# Designing an antibody Fv against a DUF2147 protein

The target is a DUF2147 domain-containing protein from Sphingobacteriaceae: MKTFSKLITATLLILLMSRGLFAQSVNKADAVLGIFQSPEGDRKIEIYKDNDQYVGKLVAITAANGKAKVGTVVLKGFTFSKGTWQGKVYLPARNSEYPATLTLPDAATLTIKVKAGFLSQSKNWARVKPLY

The starting Fv, with VH and VL each numbered sequentially: VH: QVQLQQSDAELVKPGASVKISCKASGYTSTDNIIHWAKQKPEQGLEWIGYIDIGNGDTKYNEKFKGKATLTADKSSSTAYMQLNSLTSEDSAVYFCKRDSDPHWGQGTTLTVSS VL: DIQMTQSPASLSVSVGETVTITCRASENINKALAWYQQKQGKSPQLLVYAAELLADGVPSRFSGSGSGTQYSLKINSLQSEDFGSYYCQHALSPPSTFGGGTRLEIK

Co-folded model of the target and the binder:
């Protein structure tokens, strides 16, 4: 009786710890990872994780225009908090950075919101299906 | 994608009150700020204020404090503006605009006539 | 409150010309500025936000520029559909204010 009860208690604690670790490994912050196509259809970005931050680079563009080419980092330093990613958008043509927010209103849609004072504008990017 | 539908034109007498609605439909962010603006005939635009539909927080242009009251119904994604103690100076087209959307509501014409 | 001085108040131009409309803020607004187009009897439509970023669907003949207290909207190769009124708006902090507007008329 006592030995069996201690075994059940230890097994339950291991399962709770494993569930906690599993929940952390399947966290909502990583939901932003992947490839997204612009609303205009003319470019794709890949969002990846770098040193605990989320970063986005151009991986396809229909017409290169000097400063905007494949490999250009356009989403910088995004960190996740309270359901959103906060960071900066870099616009190569303007050589300018703006505060921005990413959200995922659903699994297929990335909303990129750029702020200027208390006004903002959002654009919706479509998730591209992975090859694998 | 997001549409803003405002309530119909109103013809009211001086001293009355009116409540104008602005219903958002389509995809919404977690930030649901609705701005309001006034435009008198042949004149420019004036910012009235905003409301966050999600939590009810408001900011007003001081000129419109006491004249305008902003409220919201989160469950229907609708913002409201009540205008009190109406005078002919309140006759205008009133617009709503969702903060992160380039599109404005269609406008609500208010005519205050004796 | 931050005041926005927009000029000119009206402008008579021909199709194909280049137009520049300016707004001056009474204090630094740090590019927290939007430009709107309004055709008669219609709602305003966003052209430019953050002083220089085009809204979706806005033709590339439109451009915004500026910083600090000085901002401009430029329309290259004016088209017949570009006639109407134009407004700037600062959004640095409440209360927001609009410029007085510019009527763009066909010559």
């Amino acid at each position: 009786m006592k030995t069996f009860s201690k075994l059940i208690t230890a097994t339950l604690l291991i399962l709770l710890m494993s569930r906690g670790l599993f929940a952390q490994s399947v966290n909502k912050a990583d939901a932003v990872l992947g490839i997204f196509q612009s609303p205009e259809g003319d470019r794709k970005i890949e969002i990846y994780k770098d040193n605990d931050q989320y970063v986005g680079k151009l991986v396809a563009i229909t017409a290169a225009n000097g400063k905007a080419k494949v490999g250009t980092v356009v989403l910088k330093g995004f960190t996740f908090s309270k359901g959103t990613w906060q960071g900066k958008v870099y616009l190569p043509a303007r050589n300018s950075e703006y505060p921005a927010t990413l959200t995922l209103p659903d699994a297929a849609t990335l909303t990129i919101k750029v702020k200027a004072g208390f006004l903002s504008q959002s654009k919706n990017w479509a998730r591209v299906k992975p090859l694998y | 994608q997001v549409q803003l539908q405002q309530s119909d034109a109103e013809l009211v007498k001086p001293g009355a009150s009116v409540k104008i609605s602005c219903k958002a439909s389509g995809y919404t962010s977690t930030d649901n700020i609705i701005h309001w603006a006034k435009q008198k005939p042949e004149q420019g635009l004036e910012w009235i204020g905003y409301i966050d539909i999600g939590n009810g927080d408001t900011k007003y242009n001081e000129k419109f404090k006491g004249k305008a009251t902003l409220t919201a119904d989160k469950s229907s994604s609708t913002a409201y503006m009540q205008l009190n103690s109406l005078t002919s100076e309140d006759s205008a087209v009133y617009f709503c605009k969702r903060d992160s959307d380039p599109h404005w509501g269609q406008g609500t014409t208010l005519t205050v006539s004796s | 409150d931050i005041q926005m001085t927009q000029s000119p108040a009206s402008l008579s131009v021909s199709v194909g010309e280049t137009v520049t409309i300016t707004c001056r803020a009474s204090e630094n607004i740090n590019k927290a500025l939007a430009w709107y187009q309004q055709k008669q009897g219609k709602s305003p439509q966003l052209l430019v936000y953050a002083a220089e970023l085009l809204a979706d669907g806005v033709p590339s003949r439109f451009s915004g520029s500026g910083s600090g207290t000085q901002y401009s909207l430029k329309i290259n190769s004016l088209q017949s559909e570009d006639f109407g009124s134009y407004y700037c708006q600062h959004a640095l902090s409440p209360p927001s204010t609009f410029g007085g507007g510019t009527r763009l008329e066909i010559k």

All structures and binding effects here are computed predictions that only experiments could confirm.

1. Is VL A91S predicted to bind better than the starting design, worse, or the same? Better. In CDR-L3, Ala91 lies against the target's Phe118 and Leu119 and shares a backbone hydrogen bond with Phe118. Serine keeps all this and adds a hydrogen bond to the target's Ala116 backbone, while VH Pro102 comes to rest on target Gln121. The likely benefit is a hydroxyl that finds a partner while adding little bulk. This variant becomes the parent sequence.

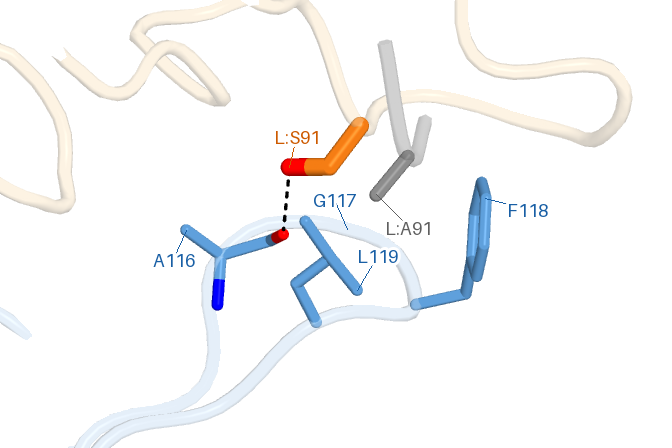
VL A91S beside target Ala116, Gly117, Phe118 and Leu119, with the old side chain gray, the new one orange and the target blue. The close-ups each come from a single predicted structure, whose polar contacts are dashed; a bond that most other predictions lack is treated as absent in the text.

2. What is the net effect of VH D101G? A predicted loss in binding. Asp101, in CDR-H3, only grazes target Gln121, and glycine merely brushes Ser120 and Gln121. The larger changes are next door: VH Asp99 loses its hydrogen bond to the target's Ser120 backbone, and VH Ser100 loses one to Gln121, though it now leans on Ser120. Glycine may loosen the loop that positions them. The parent sequence stands.

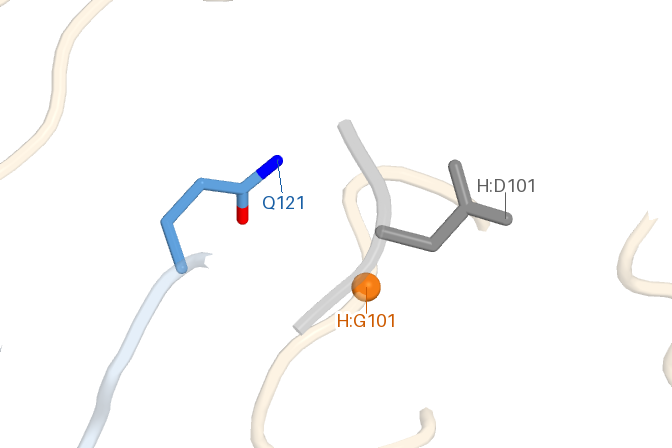
VH D101G near target Gln121.

3. Is binding preserved in VH S100N/D101G? Preserved and improved, by the prediction. Ser100 uses its backbone to bond with target Gln121 and Ser122, whereas Asn100 hydrogen-bonds to Ser120 and Ser122. Gly101 now makes backbone hydrogen bonds to Ser120 and Gln121, and VH Asp99 also pairs with the Ser120 backbone. These gains seem to outweigh lost packing by VH Trp47, Tyr50 and Asp99 around target Phe118 and Leu119. Asparagine turns the glycine's loss into a gain, but it is never tested alone, so it may need that neighbor. Both mutations carry forward.

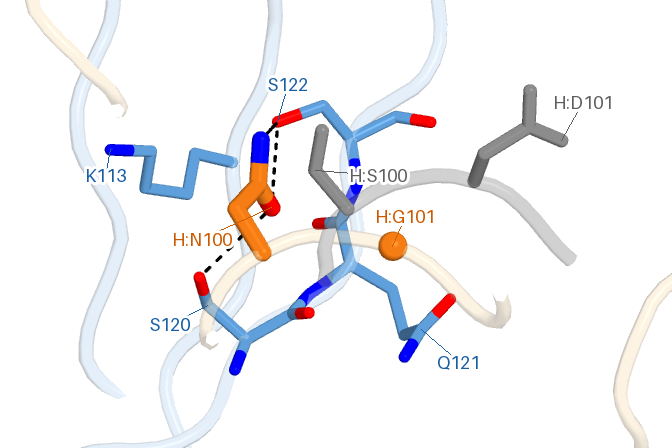
VH S100N/D101G with target Lys113, Ser120, Gln121 and Ser122.

4. On a budget that covers only improvements, does VH D31S/VL Y49E qualify? It doesn't; predicted binding drops sharply. In CDR-H1, Asp31 forms a salt bridge with target Lys113, while serine makes no lasting contact. In the VL framework, Tyr49 covers target Val114 and Gln121; glutamate bonds to the Gln121 backbone but gives up Val114. VH Asp99 and Asn100 also lose hydrogen bonds to the target strand. The missing salt bridge, the new charge near a hydrophobic patch, or both could be responsible. Neither mutation is kept.

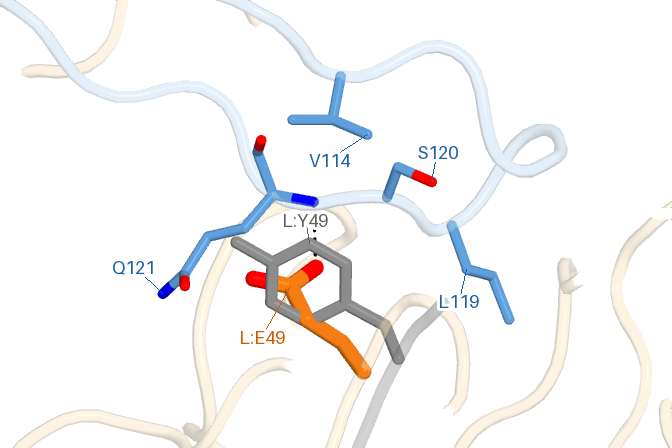
VL Y49E with target Val114, Leu119, Ser120 and Gln121.

5. After VH G101L, does the Fv attach better than before? No, it is expected to attach less well. Glycine's backbone bonds to target Ser120 and Gln121 vanish, and leucine hardly reaches Gln121. VH Asp99 loses its backbone pairing with Ser120 too, and new bonds from Asp99 and Asn100 don't make up the difference. With Asn100 in place, the loop probably needs glycine's small size or flexibility to approach the strand. Gly101 stays.

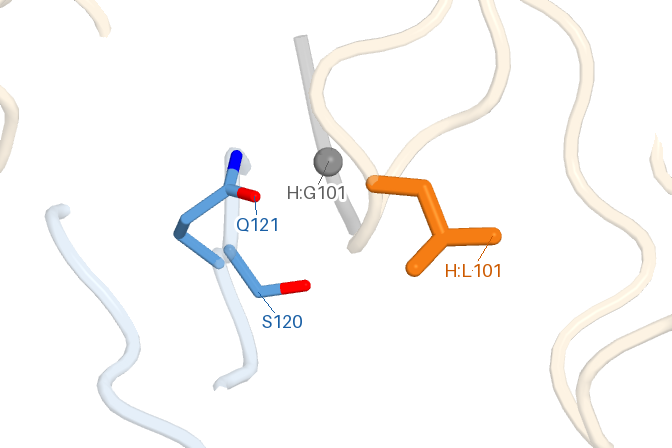
VH G101L beside target Ser120 and Gln121.

6. Were the Fv to carry VL K31N, how would it fare? Likely worse than the parent sequence. Lys31, in CDR-L1, only skims target Ser96, Tyr98 and Ala116. Asparagine hydrogen-bonds to Arg94 and Tyr98 and rests against the tyrosine, and VL Leu54 gains a backbone bond to target Lys123. The contacts don't explain the loss, a reminder that extra hydrogen bonds need not make a better design. Lysine is retained.

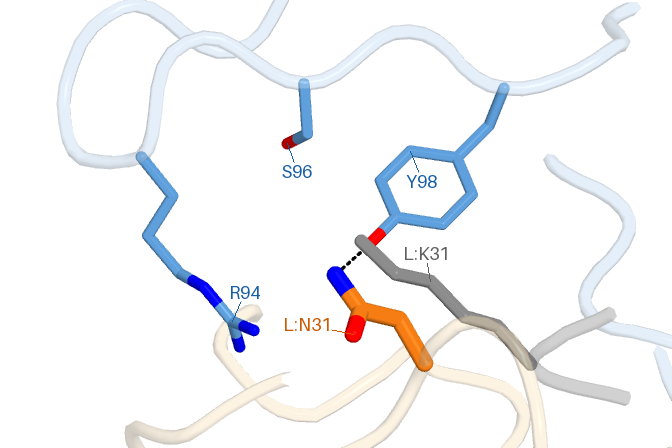
VL K31N with target Arg94, Ser96 and Tyr98.

7. Is VL S96T better, worse or the same? About the same in predicted binding. This CDR-L3 residue sits against target Phe118 as either serine or threonine. The added methyl group appears to be tolerated without offering anything new, so the parent sequence keeps serine.

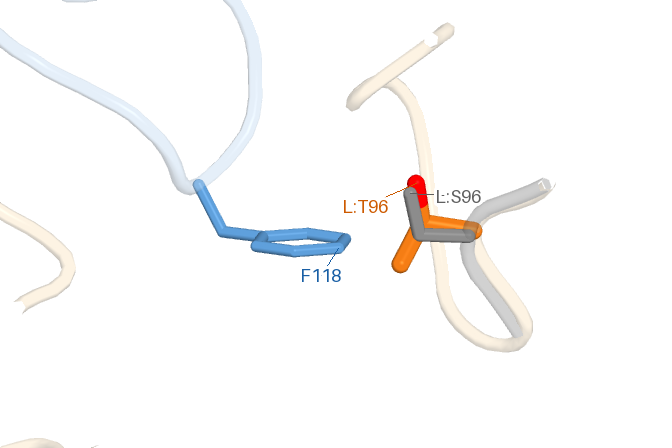
VL S96T next to target Phe118.

8. What does VH D99L do to binding overall? It brings a large predicted loss. Asp99 ties CDR-H3 to target Ser120 through a backbone hydrogen bond. Leucine could in principle make the same bond, but its placement is too uncertain to read any contacts. Aspartate may help shape the loop, though that is a guess. The mutation is dropped.

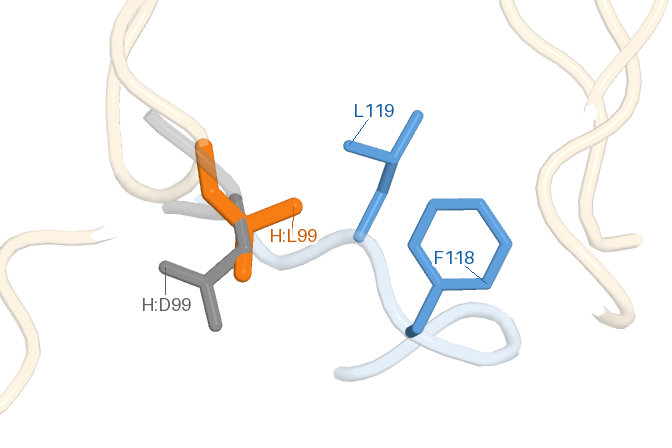
VH D99L near target Phe118 and Leu119.

9. Does binding survive VH N100E? It is greatly reduced in the prediction. Asn100 hydrogen-bonds to target Ser120 and Ser122, but glutamate engages only Ser122. The backbone bonds from VH Asp99 to Ser120 and from VH Gly101 to Gln121 also disappear. Asparagine's short, neutral amide can both donate and accept hydrogen bonds, and a longer, charged acceptor seems to pull the loop out of alignment. Asn100 remains.

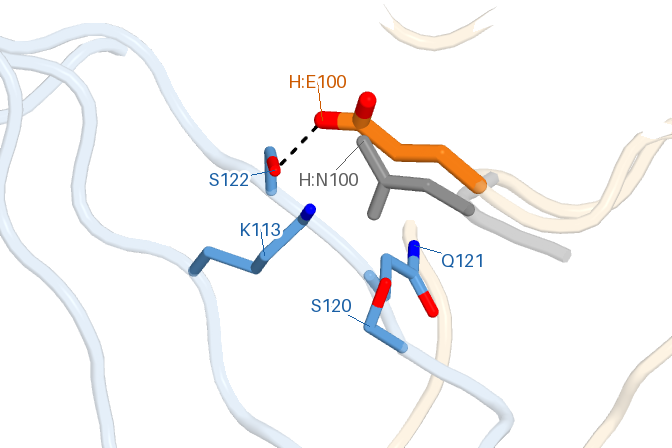
VH N100E with target Lys113, Ser120, Gln121 and Ser122.

10. If only gains in binding are worth paying for, does VL S91M make the cut? It doesn't; computed binding falls steeply. Methionine keeps the backbone bond to target Phe118 and the contact with Phe118 and Leu119, but forfeits serine's bond to Ala116. Alanine lacked that bond too, so bulk may be an additional problem: VL Ser96 loses touch with Phe118, and VH Asp99 loses its pairing with target Ser120. Serine stays.

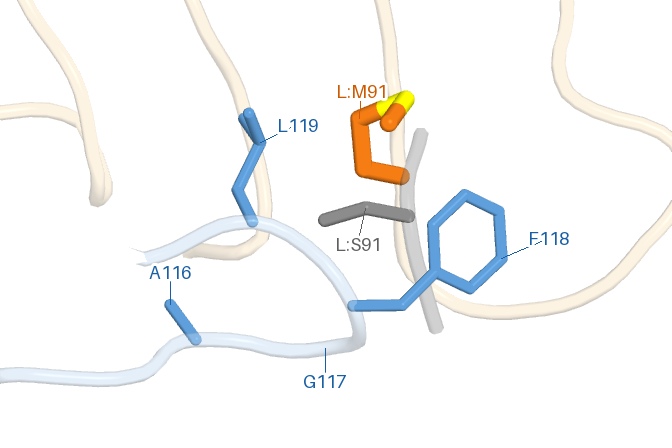
VL S91M beside target Ala116, Gly117, Phe118 and Leu119.

11. Does the Fv hold the target better after VL Y49L? Yes, it is predicted to attach better. Tyrosine lies over target Val114 and Gln121, while leucine nestles among Ala116, Leu119, Ser120 and Gln121. VL Gly64 gains a backbone bond to target Arg94, although VH Gly101 and VL Leu46 lose contacts with Gln121. A compact, branched hydrophobe probably fits this partly nonpolar surface better than a long aromatic ring. Leu49 joins the parent sequence.

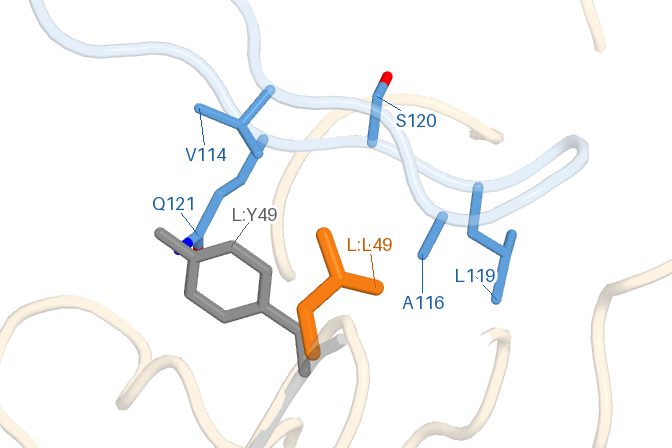
VL Y49L with target Val114, Ala116, Leu119, Ser120 and Gln121.

12. How would an Fv with VH I53P fare? Likely on par with the parent sequence. Neither isoleucine nor proline at this CDR-H2 position makes a consistent contact with the target, which may be why even a backbone-restricting residue matters little. The mutation is not adopted.

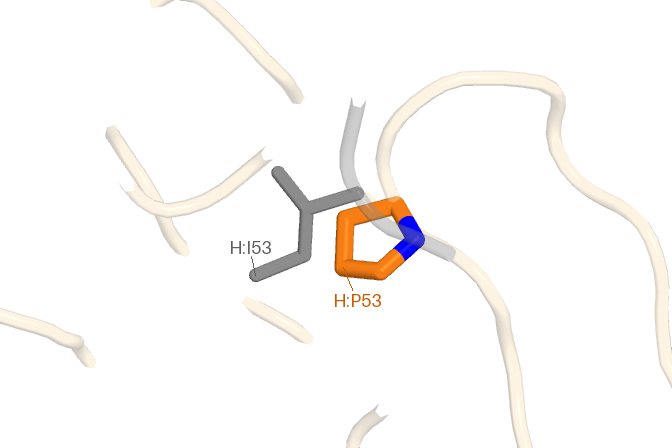
VH I53P, with no target residue close enough to show.

13. Does VH H35F make binding better, worse or no different? The prediction is about the same. His35, in CDR-H1, touches target Phe118, and phenylalanine touches Leu119 instead. Trading one hydrophobic neighbor for another looks like an even exchange, and histidine is left in place.

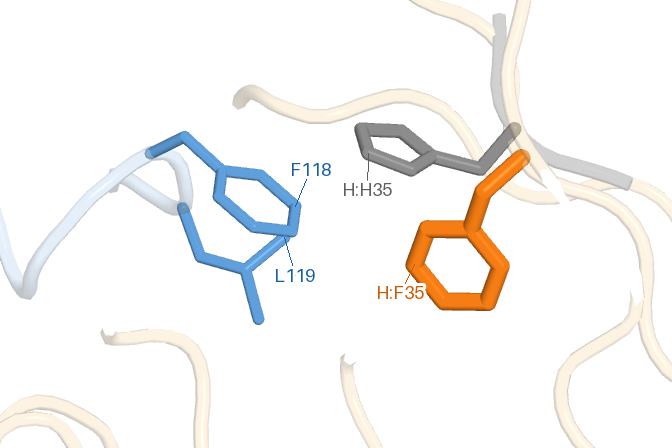
VH H35F near target Phe118 and Leu119.

14. What is the net result of VL H90W? A large loss in predicted binding. His90, in CDR-L3, has only a glancing contact with target Phe118, and tryptophan cannot be placed reliably. The bigger ring might distort the loop that presents VL Ser91, but there are no contacts to confirm this. The parent sequence is unchanged.

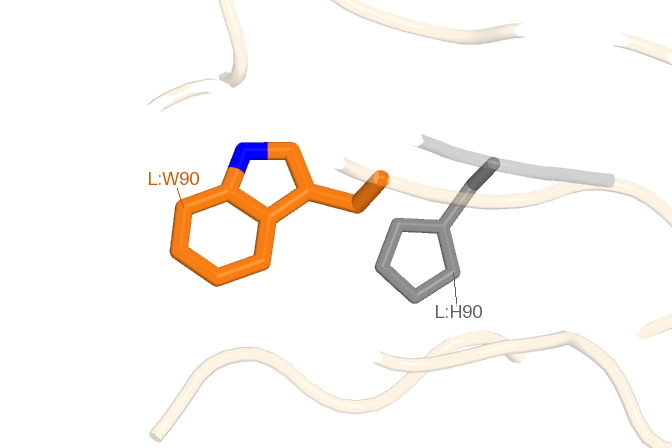
VL H90W, with no target residue near enough to draw.

The best design is the one from round 11, combining VH S100N/D101G with VL Y49L/A91S. It is predicted to bind far better than the start, with moderate confidence in the modelled interface.

Its sequence is: VH: QVQLQQSDAELVKPGASVKISCKASGYTSTDNIIHWAKQKPEQGLEWIGYIDIGNGDTKYNEKFKGKATLTADKSSSTAYMQLNSLTSEDSAVYFCKRDNGPHWGQGTTLTVSS VL: DIQMTQSPASLSVSVGETVTITCRASENINKALAWYQQKQGKSPQLLVLAAELLADGVPSRFSGSGSGTQYSLKINSLQSEDFGSYYCQHSLSPPSTFGGGTRLEIK

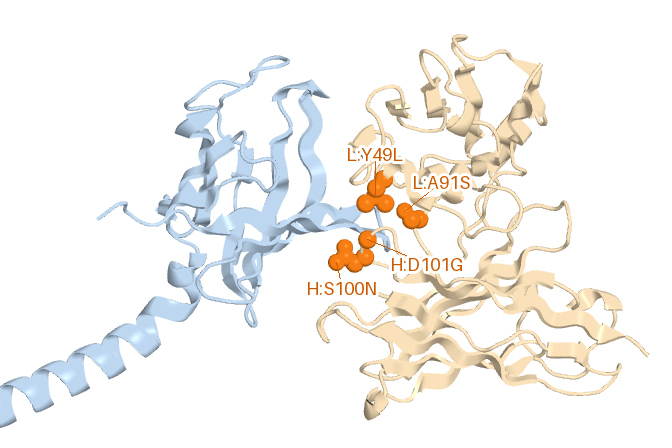
The final complex, with the target pale blue, the Fv pale orange and the side chains that differ from the start as orange spheres.

What does this target want from a binder? The predictions favor a close fit around its Phe118 loop and the strand that follows. Phe118 is cradled by VH His35 and VL Ser91, Pro94 and Ser96, with VL position 91 best served by a small hydroxyl side chain that can bond to the target's Ala116 backbone. VL position 49 favors a compact hydrophobe against target Ala116 and Leu119. Along target Ser120 and Ser122, the preferred CDR-H3 combines Asp99, a neutral amide at 100 and glycine at 101.

Other contacts persist from the start without being tested by mutation. VL Ala50 and Leu53 supply nonpolar surface for target Tyr98, and VL Glu52 and Asp56 form salt bridges with target Arg94 and Lys123, respectively.

The predictions argue against bulky replacements at VL 90 and 91, leucine at VH 99 or 101, glutamate at VH 100, asparagine at VL 31, and the VH D31S/VL Y49E pair. They also favor treating CDR-H3 as a unit, since Gly101 is a liability beside Ser100 and part of the best design beside Asn100.